Engineer: My starting design is a nanobody against a tetratricopeptide repeat protein from Flavobacteriales, possibly just one domain of it.

Target: MQDVENLFLEVGKAIDERDLSGAKDLLEEILSIDPGYGRAHNHLGWIYETKIKDFERAKRHYELAIKFCKGTYPVAYVNYGYLLIEFGQLEEAEKVIDEGLKVKGADKATLYYQKGKIAEHRQNYVEALKTYQQSQKMNFNKDFHAMLLNEIERVQSKMSFWDKLRVKF

Starting nanobody: EVQLQESGGGLVQAGGSLRLSCAASGSIFGFYRMGWYRQAPGKQREVVAVIEVGDITEYVDSVKGRFTISRDNAKNTVYLQMNSLKPEDTAVYYCNVLRMTGRLTSEWGKGTLVTVSS

The predicted pose of the binder on its target:
């Protein structure tokens, strides 16, 4: 709908201006017109997660974003993956990340980073190291690269003698 | 952080065309939204055109049919093709990228001046 598209342009502007309250109002207006506007669900989930701290609503909106975008919106998978890992829902996170990796235009460096976080949370430090290194090979962002080096160093500091032997051999 | 640099602005006669480019210092792959804004003297900055992941494009009504946004992820560049320019299009044009994965990241270019003469 043409009016919904114009409202969504204004959401982006509001976020750029750090007016997240205004962005939320616009997103709710969009959803009152078109409850199936998947990208609006992603943005509302993000606001609930990061500003309002209503994680159950954030989770539901990310799920709706994936559903209404018919699995084609890679941003929702990354956001949902972060939320699930934060709250220790590792099996669900792994499923979401694996689905996200199949999406055209997926941010594979970030999704592999998330897989590394899951492995680290499970104390599988050999797998975590290998997965972070895979993420780094796919990455073209200098700030993300520096962050990954810190993650790799942290994981290496947690590896046992036997873990270090397994990587070497 | 990604740094953005616009180019392609200048003086053009009404009815003419310009192509703006926005080169990023790093990968634009994975940014949710990239766009062009403009600010005329004494006016608020307004959105002109946006392109999202999946090559979904949106335009403000005043430029529909005249402007085209596109991107080239391999070159880390966003473009704005501006045709049938009008004096009302005179403004400083800014490139913007937005990332909403985890921390909010919004980066702006320094702007490029477009002047459309009668």
């Amino acid at each position: 709908m043409q009016d919904v598209e114009n409202l969504f342009l204004e959401v982006g502007k509001a976020i750029d201006e750090r007016d997240l309250s205004g962005a939320k109002d616009l997103l709710e207006e969009i959803l009152s017109i078109d409850p199936g506007y998947g990208r609006a669900h992603n943005h509302l989930g993000w606001i609930y997660e990061t500003k309002i701290k209503d994680f159950e609503r954030a989770k539901r909106h990310y799920e709706l974003a994936i559903k209404f975008c018919k699995g084609t919106y890679p941003v929702a998978y990354v956001n949902y993956g972060y939320l699930l890992i934060e709250f220790g829902q590792l099996e669900e996170a792994e499923k979401v990340i694996d689905e996200g990796l199949k999406v055209k235009g997926a941010d594979k460096a970030t999704l592999y980073y998330q897989k590394g976080k899951i492995a680290e949370h499970r104390q599988n430090y050999v797998e975590a190291l290998k997965t972070y290194q895979q993420s780094q090979k796919m990455n073209f962002n200098k700030d993300f690269h520096a962050m990954l080096l810190n993650e790799i160093e942290r994981v290496q500091s947690k590896m046992s003698f036997w873990d270090k032997l397994r990587v070497k051999f | 952080e990604v740094q953005l640099q616009e180019s392609g602005g200048g003086l053009v006669q009404a009815g003419g065309s310009l192509r703006l480019s926005c080169a990023a210092s790093g990968s634009i792959f994975g940014f949710y939204r990239m766009g062009w804004y403009r600010q005329a003297p004494g006016k608020q900055r307004e959105v002109v055109a946006v392109i999202e992941v999946g090559d979904i494009t949106e335009y403000v009504d005043s430029v529909k049919g005249r402007f085209t946004i596109s991107r080239d992820n391999a070159k880390n560049t966003v473009y704005l093709q501006m045709n049938s320019l009008k004096p009302e299009d005179t403004a400083v044009y800014y490139c913007n990228v937005l990332r909403m994965t985890g921390r909010l990241t919004s980066e702006w270019g320094k702007g490029t001046l477009v002047t459309v003469s009668s």

How does it sit?

Analyst: All structures and binding effects here are computed, not measured. Numbering runs sequentially along each chain, without an antibody scheme. The nanobody lies across a mostly helical surface. CDR3 covers target I15, H43 and W46, CDR2 meets target L9 and R39, and CDR1 and the framework both reach target D16. This design is the template until a mutant outranks it.

Engineer: Binder F29 rests on target A106 and D107. R33 touches target G12 and salt-bridges D16. E58 salt-bridges target R39 and hydrogen-bonds target Y37, near the like-charged E5. Is predicted binding tighter or looser after F29S+R33A+E58D?

Analyst: Much looser. No reliable pose emerges. Losing an aromatic ring and a salt bridge could explain it, but the three substitutions can't be separated.

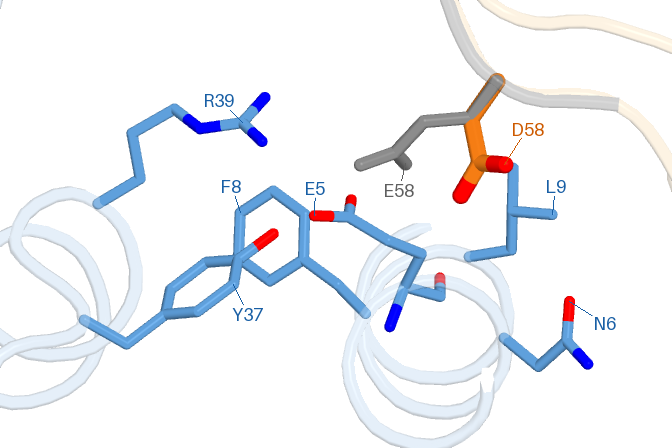
E58D overlaid on the template's pose near target E5, Y37 and R39, with the old side chain gray, the new one orange and target residues blue. In every panel, a dashed line is a polar contact in that particular model; the text counts only contacts that most of the models share.

Engineer: Does R33L alone, at that bridge to target D16, help or hurt in the model?

Analyst: It hurts badly, leaving the placement uncertain. Leucine can't pair with a carboxylate, so arginine's charge and reach probably matter.

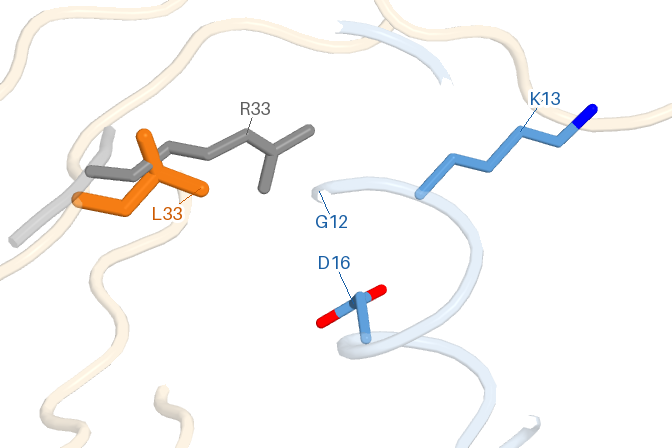
R33L beside target G12, K13 and D16.

Engineer: Binder L98 contacts target I15, T101 contacts target V78, and F29 lies by target D107. Would ordering F29W+L98Y+T101F give me a better predicted binder?

Analyst: No, a far worse one, with no dependable pose. Three larger aromatic side chains may crowd the interface.

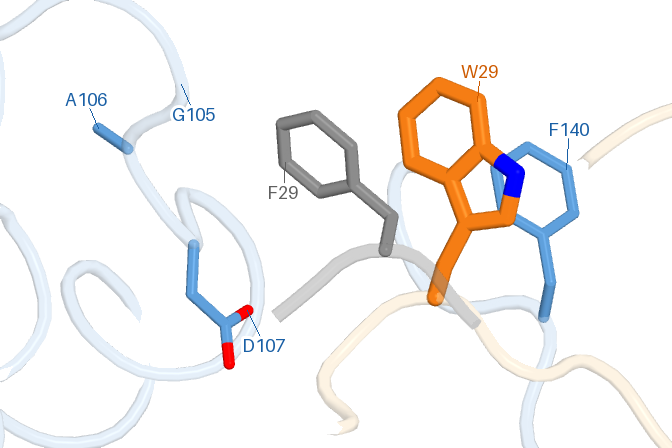
F29W near target A106, D107 and F140.

Engineer: Binder R99 has no steady contact, unlike R33 on target D16 and L98 on target I15. Is R33P+L98F+R99K predicted to enhance binding?

Analyst: No, it reduces binding sharply, and the model can't place it confidently. Losing R33 may suffice, and proline also constrains the backbone.

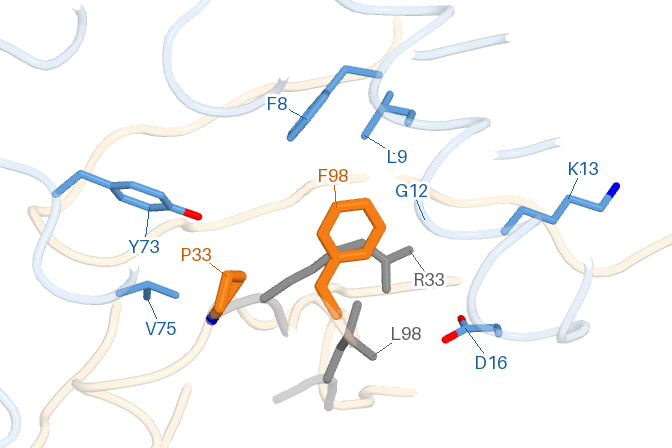
L98F and R33P near target G12, D16 and V75.

Engineer: Binder E52 salt-bridges target R39, Y59 grazes target L9, and R33 holds target D16. Tighter or looser in the prediction after R33G+E52N+Y59D?

Analyst: Far looser, with no trustworthy pose. Two salt-bridging side chains disappear together, a likely cause.

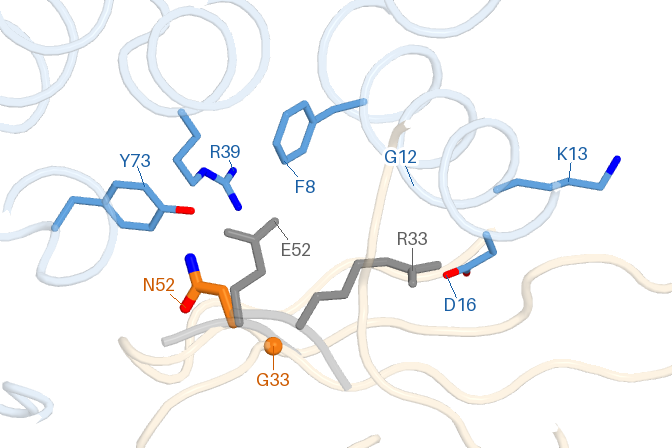
E52N and R33G overlaid on the template's pose near target D16, R39 and Y73.

Engineer: Binder E58 engages target Y37 and R39 but sits near target E5. Is E58I expected to help or hurt?

Analyst: It hurts, and the pose becomes uncertain. Removing any repulsion from E5 apparently doesn't repay losing a polar partner for R39 and Y37.

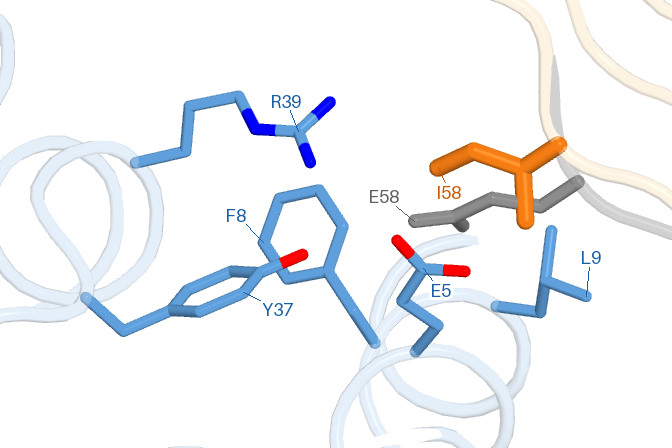
E58I near target E5, Y37 and R39.

Engineer: Binder Y32 hydrogen-bonds target H43 and lies against it and V75. E52 pairs with target R39, and L98 touches target I15. Would Y32R+E52Y+L98F be a better binder, as modelled?

Analyst: No, a worse one, without a convincing pose. Losing E52's charge is one possibility, though none of the three is isolated.

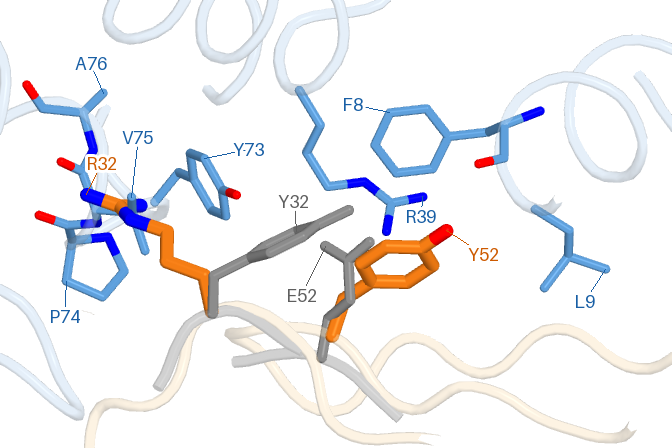
Y32R and E52Y overlaid on the template's pose near target R39, Y73 and V75.

Engineer: Binder E52 and E58 share target R39, while L98 meets target I15. Does E52V+E58R+L98K enhance computed binding?

Analyst: No, it greatly reduces it, and no clear pose forms. Both acids go, and positive charges would land near R39 and the nonpolar I15, probably poor matches.

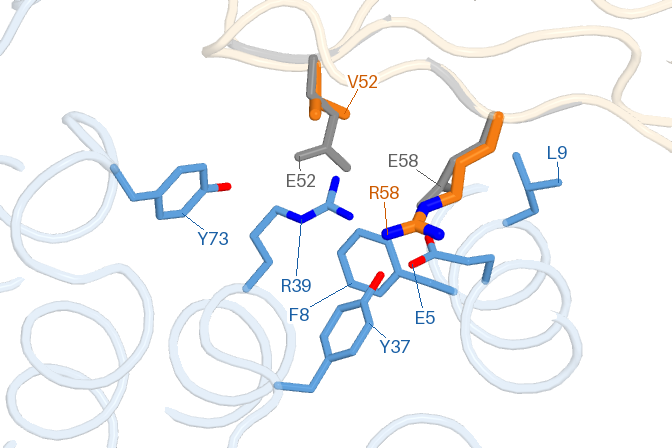
E58R and E52V overlaid on the template's pose near target E5, R39 and Y73.

Engineer: Binder M100 nestles against target I15, H43 and W46, with a backbone hydrogen bond to W46. F29 contacts target A106 and D107, and E52 bridges to target R39. Tighter or looser predicted binding after F29N+E52W+M100L?

Analyst: Much looser, with the placement unresolved. Branched leucine may fit less well than flexible methionine, but the lost ring or acid could equally be responsible.

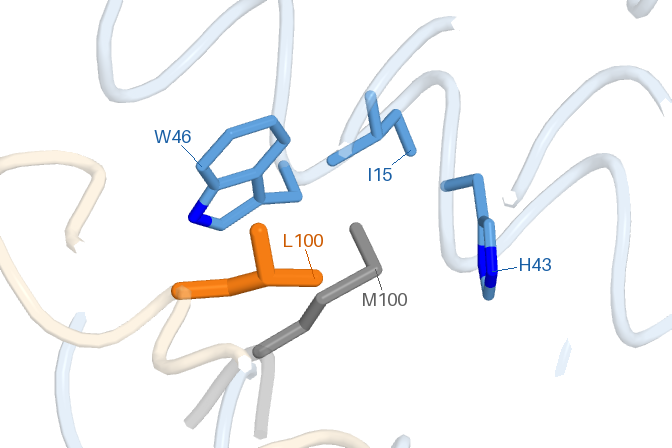
M100L beside target I15, H43 and W46.

Engineer: Binder S106 hydrogen-bonds target D16. Does S106I help or hurt the prediction?

Analyst: It helps greatly and becomes the template. I106 packs against target D16 and R18. Binder Y37 adds packing on D16, and binder N96 gains a hydrogen bond to it. Isoleucine probably covers the nonpolar stems of these charged residues while other binder groups satisfy the carboxylate.

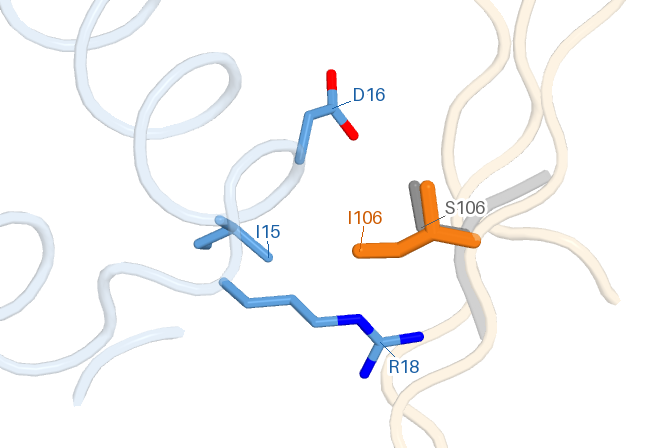
S106I beside target I15, D16 and R18.

Engineer: Binder R99 still lacks a lasting contact. Would ordering R99F give me a better predicted binder than I have now?

Analyst: No, a worse one. F99 finds no steady partner either. Binder R33 gains a hydrogen bond to target G12's backbone, E58 moves near target E5, and E52 loses packing on target R39. These shifts don't clearly explain the decline.

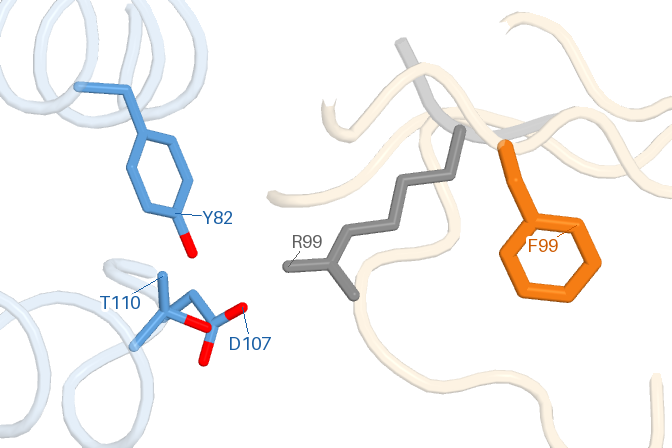
R99F near target Y82, D107 and T110.

Engineer: Binder Y32 contacts target H43 and V75. E58 now touches target L9 as well as Y37 and R39, and R103 has no steady partner. Is Y32N+E58D+R103S expected to enhance binding?

Analyst: Yes, and it is the new template, retaining I106. N32 keeps only target V75, and S103 brushes target W46. D58 keeps target L9 and the R39 bridge, but loses the Y37 bond and sits near E5. Binder E52 shifts its packing from target R39 to Y73. The contacts don't explain the gain or single out a substitution.

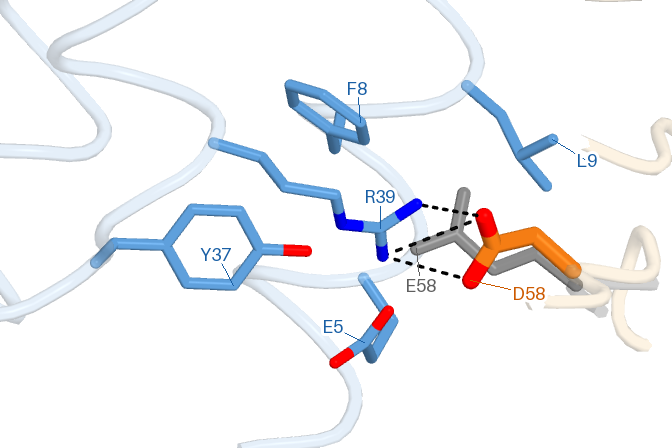
E58D near target E5, L9 and R39.

Engineer: Binder I106 lies against target D16 and R18. Tighter or looser after I106M, as computed?

Analyst: Looser. Methionine touches the same two residues, so isoleucine's stiffer, branched shape may simply fit better.

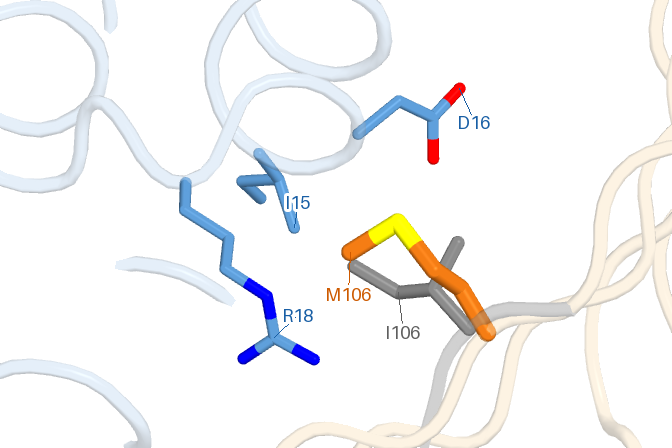
I106M beside target I15, D16 and R18.

Engineer: Binder D58 contacts target L9 and R39, L98 meets target I15, and L104 spans target I15, R18 and W46. Does D58Y+L98A+L104P help or hurt predicted binding?

Analyst: It hurts. Y58 packs on target E5, F8, L9 and R39, with a hydrogen bond to R39 replacing the salt bridge. A98 only grazes target D16, and P104 keeps just W46. Binder V53 gains target G105, while I56 loses target Y73. Uncovering I15 and losing the bridge plausibly outweigh the added packing.

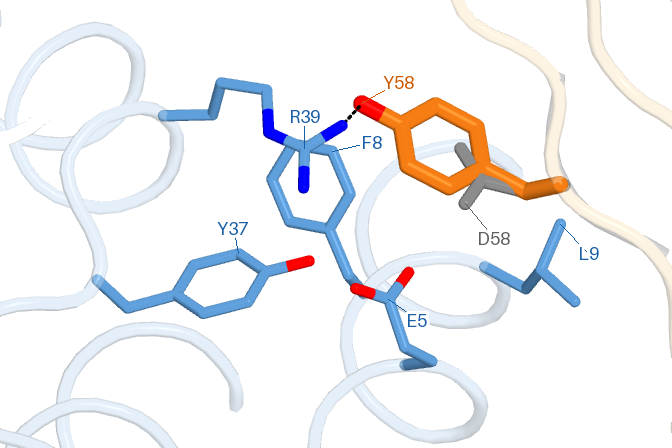
D58Y near target E5, F8, L9 and R39.

Engineer: Binder N32 touches target V75, V50 touches target L9, and I106 covers target D16 and R18. Would N32K+V50D+I106L give me a better binder in the model?

Analyst: No, a far worse one, and the pose moves. K32 salt-bridges target E49 and E86 and touches Y82, D50 skims target R154, and L106 meets target N150. Binder Y37, E52 and D61 lose their holds on target K13, R39 and N6, respectively. A charge facing the nonpolar L9 may help dislodge the nanobody.

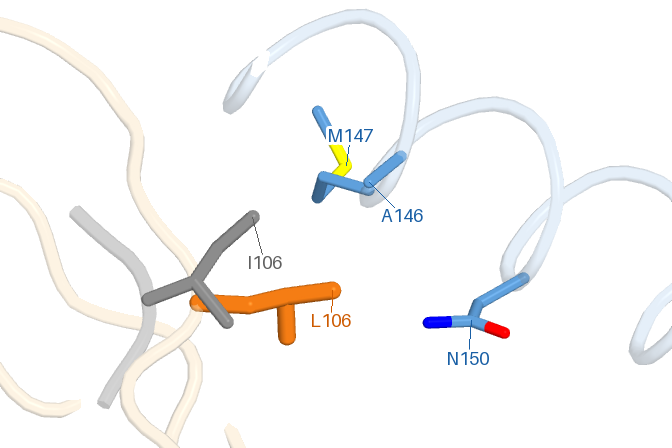
I106L, with the old binder overlaid on the new pose, near target A146, M147 and N150.

Engineer: Binder S103 brushes target W46, L104 contacts target I15, R18 and W46, and I106 contacts target D16 and R18. Does S103V+L104K+I106T enhance modelled binding?

Analyst: No, it reduces it sharply. V103 and K104 make no steady contacts, T106 scarcely reaches D16, and binder G102 loses its backbone bond to W46. CDR3 probably loses its hydrophobic grip, and lysine may be repelled by R18.

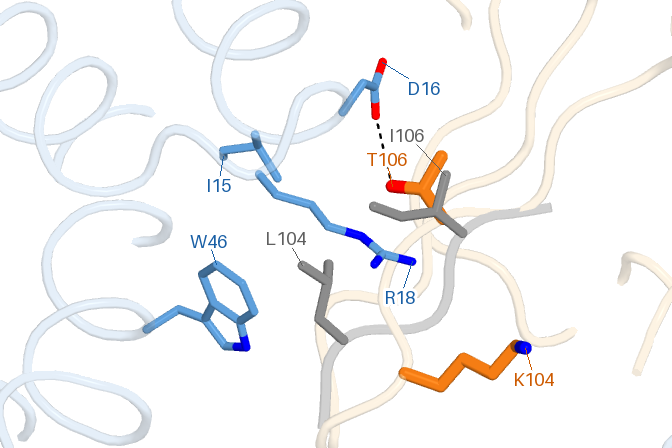
L104K and I106T near target I15, D16, R18 and W46.

Engineer: Which design comes out best?

Analyst: The one carrying Y32N+E58D+R103S+S106I, predicted to bind far better than the start, with a confident interface.

Final nanobody: EVQLQESGGGLVQAGGSLRLSCAASGSIFGFNRMGWYRQAPGKQREVVAVIEVGDITDYVDSVKGRFTISRDNAKNTVYLQMNSLKPEDTAVYYCNVLRMTGSLTIEWGKGTLVTVSS

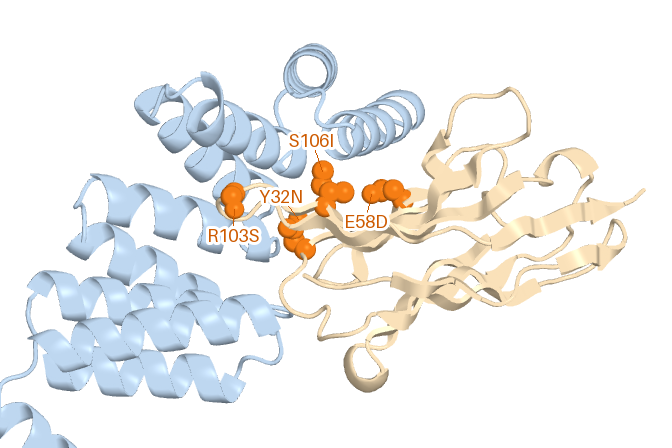
The final complex, with the target pale blue, the binder pale orange and side chains that differ from the start as orange spheres.

Engineer: What does this target want from a binder?

Analyst: The predictions favor surrounding target D16 with a positive charge from binder R33, hydrogen bonds from binder Y37 and N96, and isoleucine at 106, which outperforms serine and methionine. Target R39 appears to want acids, supplied by binder E52 and D58, though the case for E52 rests on combined substitutions.

Target I15, R18 and W46 suit the flexible or aliphatic side chains of binder L98, M100 and L104, with backbone bonds from M100 and G102 to W46. Target L9 suits binder V47 and V50. Those preferences are less certain, since none is tested alone.

The predictions argue against neutralizing binder 33 or 58, putting charges on the hydrophobic patches, adding several bulky rings at once, or treating R99 as free to change just because it lacks steady contact.